The target is a bacterial toxin: MEFEFDEKKSDGNKQKHGLNFYEAQILFFDNNALQLKTLTVDEERRYLLIAMLENKHWSLIFTIRELESGEGFTNKIRIISARRSRQKERDLYEKNKTDSTRIG

The starting binder is a nanobody (VHH), numbered sequentially along its chain: QLQLQESGPGLVKPSETLSLTCTVSGGSVTSSEYSWGWIRQPPGKGLEWIGDIDFAGLTYYNPSLENRVTISVDTSKNQFSLKLSSVTAADTAVYYCARFELTPDDQGEVDVRGQGTLVTVSS

Structure prediction before any mutation:
Amino acid sequence: MEFEFDEKKSDGNKQKHGLNFYEAQILFFDNNALQLKTLTVDEERRYLLIAMLENKHWSLIFTIRELESGEGFTNKIRIISARRSRQKERDLYEKNKTDSTRIG
Amino acid sequence: QLQLQESGPGLVKPSETLSLTCTVSGGSVTSSEYSWGWIRQPPGKGLEWIGDIDFAGLTYYNPSLENRVTISVDTSKNQFSLKLSSVTAADTAVYYCARFELTPDDQGEVDVRGQGTLVTVSS
């Protein structure tokens, strides 16, 4: 899994929200993460990832870029922003987590 | 340079649906940094948050109104809208469309606000 982002935006995100985009990469390894498509209708679809880090819910906005390489095409994740989750985003995460780990 | 402009009928009959549209210029309703929504101020009262919608299409509504409120986005027109069903005289207010900064709370912080439009519910 390969990542890219704007360094100045990463620094600004740390200042505003307390998470830079190096730290935000960890969110993609949460097995309970929930990914949603957004309303973006332009050429580059944006996605919302709702995930937990250190007992906090984070909402990360990203796009997927296809990269050409010597072995063909690979996907690279471009991180755009990360913020603390709003209540409905947290509720969706927790509902998905409960449904996925069902004990009846 | 961001501008928000409310439009819609200023007079609505009781039991009908209040319908307003906000046109956004100088910005995009699909911005991932904000949400878009509505506040109102009934005569002689304070501001009341109605709800907002974000770039993922997730809606957040004031619990006192949530069974009557629908907020939606038309990305092709760069607009968002409010529908408030089953209105009564208590819904008479100045309605503002607004851009909100996202916060962990259901109610975000108003960042930019339109100039407002009076909607009167009357026979």
């Amino acid at each position: 899994m390969e990542f890219e982002f704007d360094e100045k935006k990463s620094d600004g995100n740390k200042q505003k929200h307390g998470l830079n985009f190096y730290e935000a990469q960890i969110l993609f390894f949460d097995n309970n993460a929930l990914q949603l498509k957004t309303l973006t209708v332009d050429e580059e679809r944006r996605y919302l990832l709702i995930a937990m880090l250190e007992n906090k819910h984070w909402s990360l906005i990203f796009t997927i870029r296809e990269l050409e390489s010597g072995e063909g095409f690979t996907n690279k994740i471009r991180i755009i922003s990360a913020r603390r989750s709003r209540q409905k985003e947290r509720d969706l995460y927790e509902k998905n987590k409960t449904d996925s780990t069902r004990i009846g | 340079q961001l501008q928000l402009q409310e439009s819609g009928p200023g007079l609505v009959k009781p039991s009908e649906t209040l319908s307003l549209t906000c046109t956004v210029s100088g910005g995009s309703v699909t911005s991932s940094e904000y949400s878009w929504g509505w506040i109102r101020q009934p005569p002689g009262k304070g501001l009341e948050w109605i709800g907002d919608i974000d770039f993922a299409g997730l809606t957040y509504y004031n619990p006192s109104l949530e069974n009557r409120v629908t907020i939606s986005v038309d990305t092709s027109k760069n607009q968002f809208s409010l529908k408030l069903s089953s209105v009564t005289a208590a819904d008479t207010a100045v309605y503002y469309c607004a851009r909100f900064e996202l916060t962990p709370d259901d109610q975000g912080e108003v960042d930019v606000r339109g100039q407002g439009t009076l909607v009167t519910v009357s026979s």

All structures and binding effects here are computed predictions, not measurements.

Predicted affinity for the p.Leu58Arg mutant, in CDR2, goes down sharply. The binder's Leu58 rests against target Leu36, Lys88, Glu89 and Leu92, whereas the arginine version cannot be placed reliably on the toxin. A positive charge probably fits poorly beside two leucines and a lysine. The starting design remains the current lead.

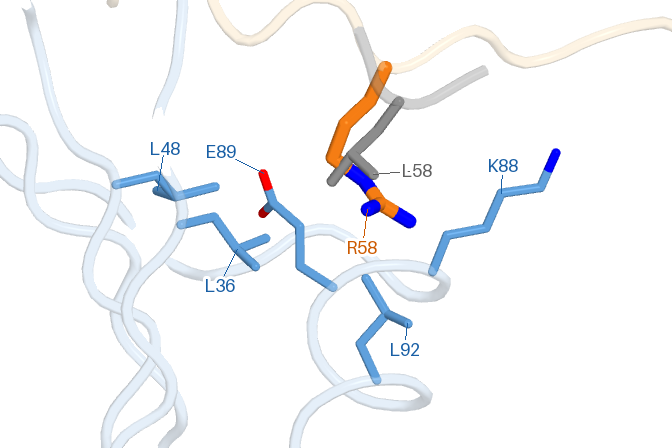
The p.Leu58Arg site, with the old side chain in gray, the new one in orange, and target Leu36, Leu48, Lys88, Glu89 and Leu92 in blue. Dashes in these pictures mark polar contacts in a single prediction; only those that persist from model to model count as bonds in the text.

If p.Ala56Gly in CDR2 is tested, it should come out behind the current lead. Either residue only grazes the toxin, but with glycine the neighboring Phe55 loses its contact with target Thr38 and its backbone hydrogen bond to target Leu39. Added loop flexibility may be responsible.

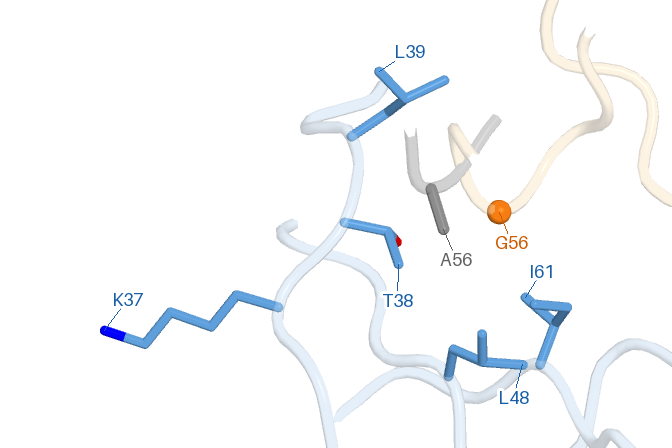
The p.Ala56Gly replacement near target Lys37, Thr38, Leu39, Leu48 and Ile61.

It would seem that p.Gly57Leu, also in CDR2, leaves predicted affinity higher. Glycine hardly reaches target Leu39, while leucine settles against it, plausibly burying more nonpolar surface. Although binder Asp106 loses contact with target Gln87, this mutant becomes the current lead.

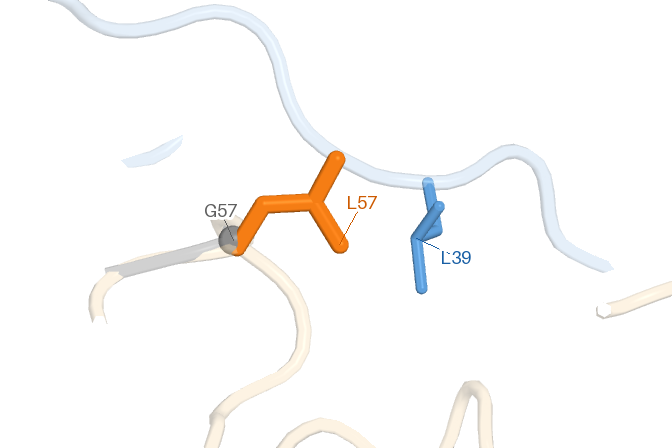
The p.Gly57Leu replacement beside target Leu39.

With p.Thr30Met installed in CDR1, the nanobody is expected to prove an inferior binder. Methionine keeps threonine's contact with target Leu39 and adds Val41. However, two hydrogen bonds disappear, from binder Ser32 to target Arg46 and from the binder's Phe55 backbone to target Leu39, suggesting that the longer side chain disturbs the fit.

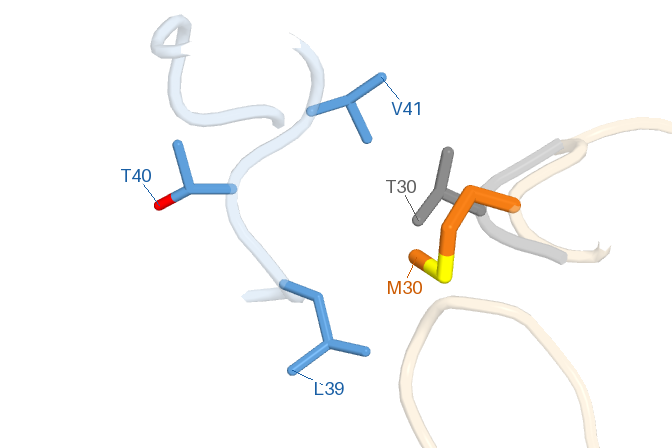
The p.Thr30Met site with target Leu39, Thr40 and Val41.

With p.Tyr60Phe in CDR2, the modelled binder appears to hold the target less tightly. The ring still lies against target Arg86 and Lys88, but binder Leu58 loses its own contact with that lysine. The hydroxyl may help position the loop, though the contacts show no direct role for it.

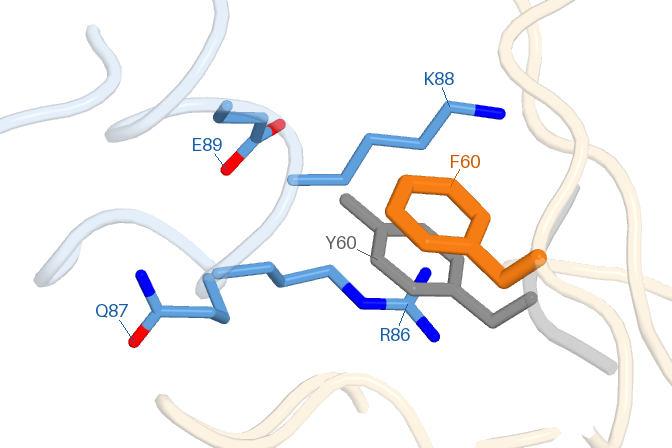
The p.Tyr60Phe site with target Arg86, Gln87, Lys88 and Glu89.

Predicted affinity for the CDR2 mutant p.Phe55Val goes down. Phenylalanine sits against target Thr38 and Ile61, with its backbone hydrogen-bonded to that of Leu39. Valine touches Leu39 and Ile61 but lacks this bond, and binder Leu58 loses target Lys88 and Leu92. The smaller, branched residue probably seats the loop less well.

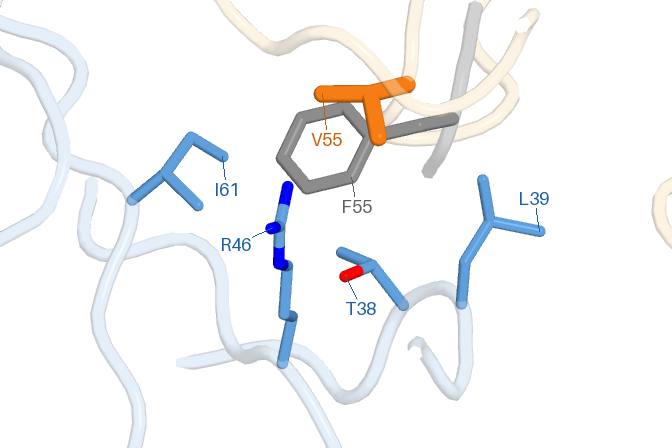
The p.Phe55Val replacement among target Thr38, Leu39, Arg46 and Ile61.

If tested, p.Leu102Glu in CDR3 should fall behind the current lead. Leucine lies along target Arg83 and Arg86; glutamate forms a salt bridge with the former but gives up the latter. The hydrogen bonds of binder Ser32 and Phe55 also go. Charge pairing apparently does not repay these losses.

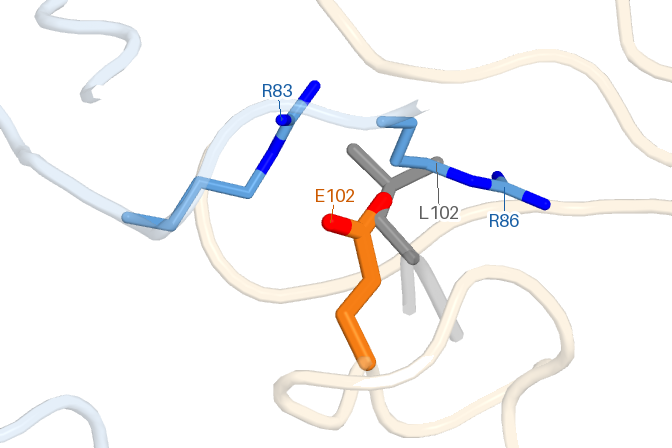
The p.Leu102Glu replacement beside target Arg83 and Arg86.

It would seem that p.Tyr60Asn leaves computed affinity far lower. Tyrosine's ring covers target Arg86 and Lys88, while the short asparagine only brushes Lys88. Since phenylalanine costs less, the ring's packing against these long side chains is probably much of what this position contributes.

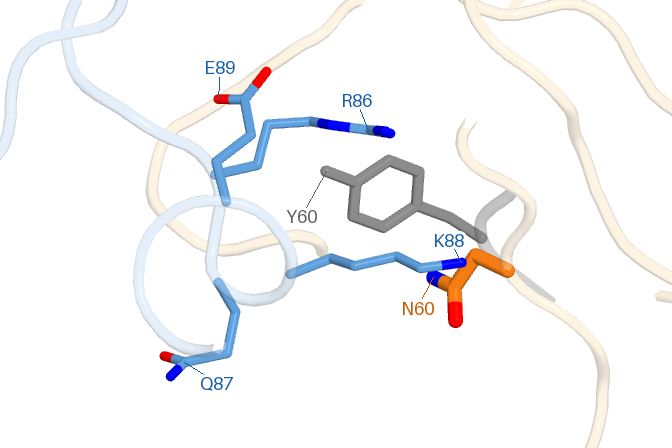
The p.Tyr60Asn site with target Arg86, Gln87, Lys88 and Glu89.

With p.Ala56Asn installed, the nanobody is predicted to be a weaker binder. Where alanine makes only glancing contact, asparagine meets target Leu48 and hydrogen-bonds to Glu89. Yet binder Ser32 and Phe55 lose their hydrogen bonds. Taken with the glycine result, this suggests that alanine matters for preserving the surrounding geometry.

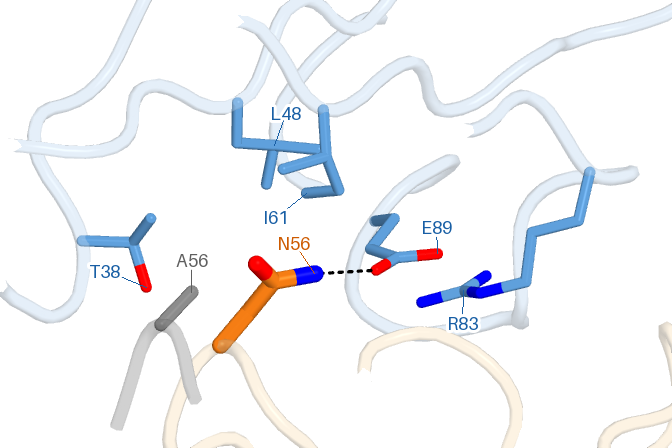
The p.Ala56Asn replacement among target Thr38, Leu48, Ile61, Arg83 and Glu89.

With p.Pro104Thr in CDR3, the modelled binder appears to bind about as tightly as before. Proline's backbone hydrogen bond to target Arg90 is lost, and threonine merely skims target His17. Binder Asp106 gains a salt bridge to Arg90, which may compensate. The current lead keeps proline.

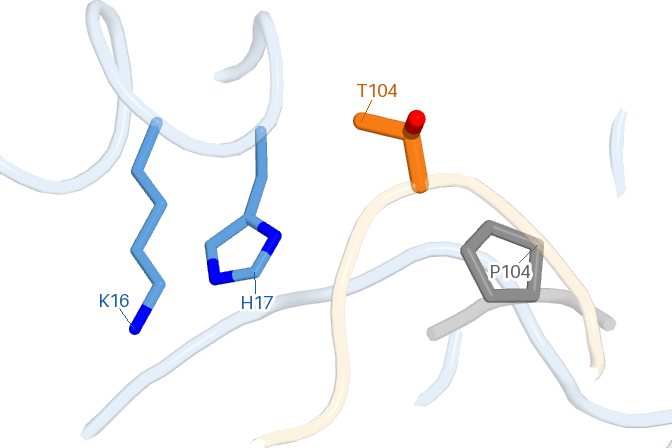
The p.Pro104Thr site near target Lys16 and His17, with the old binder laid onto the new pose.

Predicted affinity for the p.Leu58Trp mutant goes down. Tryptophan retains leucine's contacts with target Lys88 and Leu92 and adds Glu89, but the hydrogen bonds of binder Ser32 and Phe55 are lost. The bulky ring may shift the binder out of register.

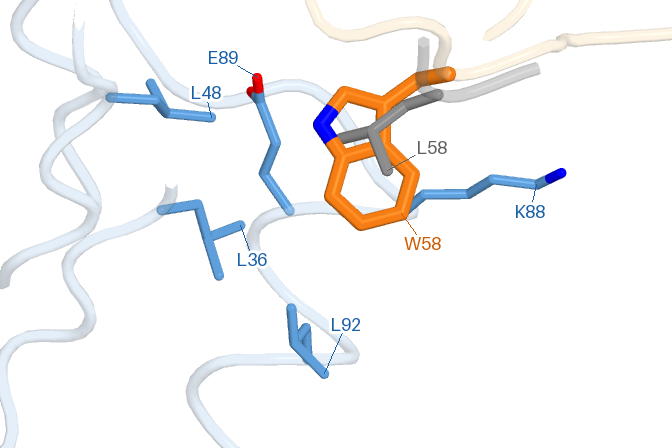
The p.Leu58Trp replacement among target Leu36, Leu48, Lys88, Glu89 and Leu92.

If p.Pro104Gln is tested, it should come out ahead of the current lead. Proline offers a backbone hydrogen bond to target Arg90, whereas glutamine lies against target Arg84. Elsewhere, binder Phe55 gains contact with target Leu48. Either new contact could contribute, and the replacement is carried forward alongside Leu57.

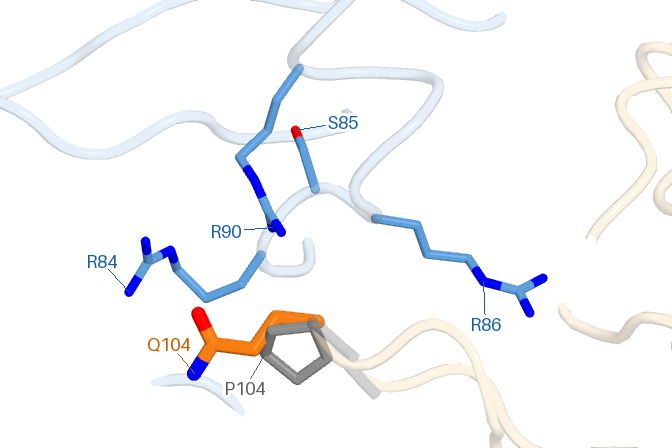
The p.Pro104Gln site with target Arg84, Ser85, Arg86 and Arg90.

It would seem that p.Gln104Ser leaves predicted affinity about where it was. Serine makes only light contact with target Arg84 through Gln87 and Arg90, while binder Ser32 regains contact with target Ile61. Close packing against Arg84 therefore looks dispensable. Glutamine stays in the current lead.

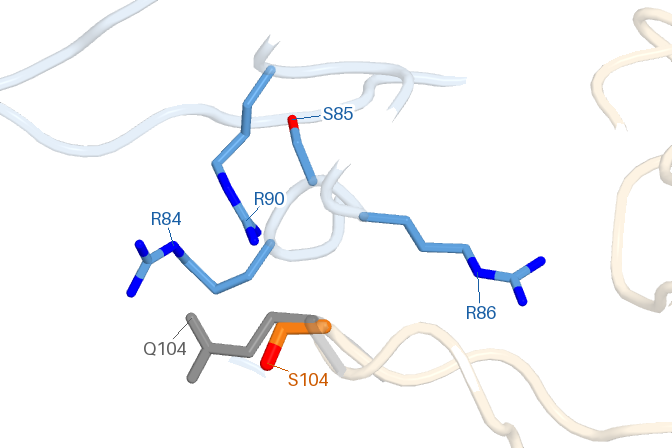
The p.Gln104Ser site with target Arg84, Ser85, Arg86 and Arg90.

With p.Gln107Pro installed in CDR3, the nanobody is expected to prove a superior binder. Neither residue touches the toxin consistently. The adjacent Asp106 exchanges a backbone hydrogen bond to target Arg86 for a salt bridge, while binder Glu101 loses its salt bridge to target Lys16. Proline may act indirectly by restricting the loop's shape. This mutant becomes the current lead.

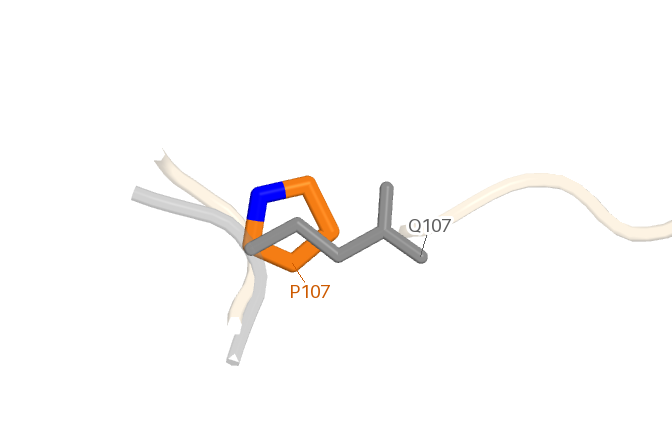
The p.Gln107Pro site, with no target residue close enough to be drawn.

With p.Thr103Ser in CDR3, the modelled binder appears to hold the target about as tightly. Both residues sit at the fringe of target Arg86, and binder Leu102 loses its contact with that arginine at no evident cost. Threonine is retained.

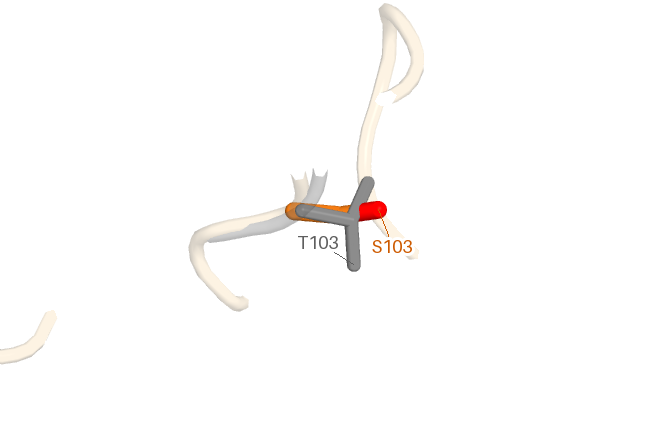
The p.Thr103Ser site, with no target residue near enough to be shown.

Predicted affinity for the p.Phe55Tyr mutant drops steeply. Phenylalanine nestles among target Thr38, Arg46, Leu48 and Ile61. Of these, tyrosine keeps only Ile61; it hydrogen-bonds to target Arg83 and loses the backbone bond to Leu39. The hydroxyl probably cannot be accommodated in the snug, largely nonpolar site, so the ring moves.

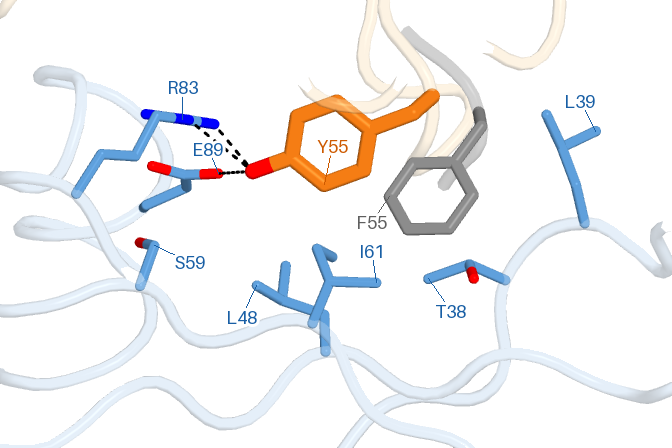
The p.Phe55Tyr replacement among target Thr38, Leu39, Leu48, Ser59, Ile61, Arg83 and Glu89.

If p.Tyr60Asn is tested again, now alongside Gln104 and Pro107, it should come out far behind the current lead. The ring's packing against target Arg86 and Lys88 shrinks to a faint touch on Arg86, and binder Leu58 also lets go of Lys88. The altered CDR3 does not seem to make up for the missing ring.

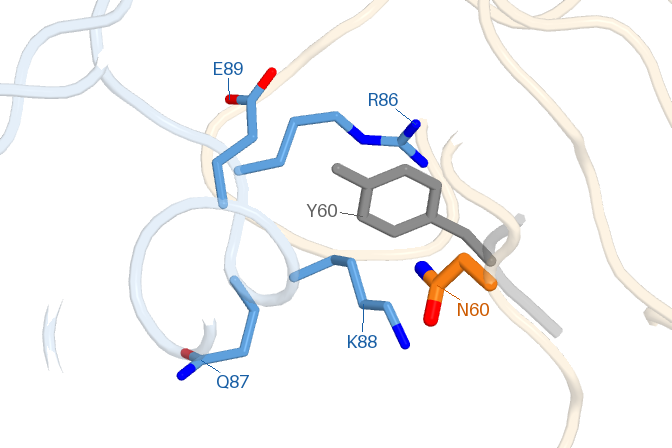
The p.Tyr60Asn replacement beside target Arg86, Gln87, Lys88 and Glu89.

The best design overall is p.Gly57Leu/p.Pro104Gln/p.Gln107Pro, predicted to bind far better than the starting nanobody: QLQLQESGPGLVKPSETLSLTCTVSGGSVTSSEYSWGWIRQPPGKGLEWIGDIDFALLTYYNPSLENRVTISVDTSKNQFSLKLSSVTAADTAVYYCARFELTQDDPGEVDVRGQGTLVTVSS

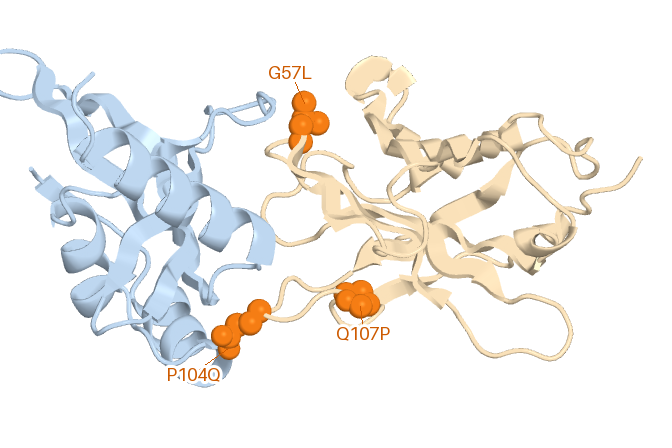
The whole final complex, with the target in pale blue, the binder in pale orange and the side chains of p.Gly57Leu/p.Pro104Gln/p.Gln107Pro as orange spheres.

Against this toxin, the predictions favor a binder whose CDR2 supplies closely fitted nonpolar and aromatic side chains. That means phenylalanine at 55 beside target Leu48 and Ile61, alanine at 56, leucine at 57 against target Leu39, leucine at 58 against target Leu36, Lys88 and Leu92, and tyrosine at 60 across target Arg86 and Lys88. In CDR3 they favor leucine at 102, glutamine or serine at 104 and proline at 107, while 103 accepts threonine or serine. Binder Asp52 and Asp106 pair with target Arg86, though neither is tested by replacement.

The predictions argue most strongly against arginine at 58, tyrosine at 55 and asparagine at 60. They also disfavor extra bulk at 30 or 58, valine at 55, glycine or asparagine at 56, phenylalanine at 60 and glutamate at 102. New contacts tend not to pay when they come at the expense of the hydrogen bonds from binder Ser32 to target Arg46 and from the binder's Phe55 backbone to target Leu39, so the favored designs add packing while leaving both in place.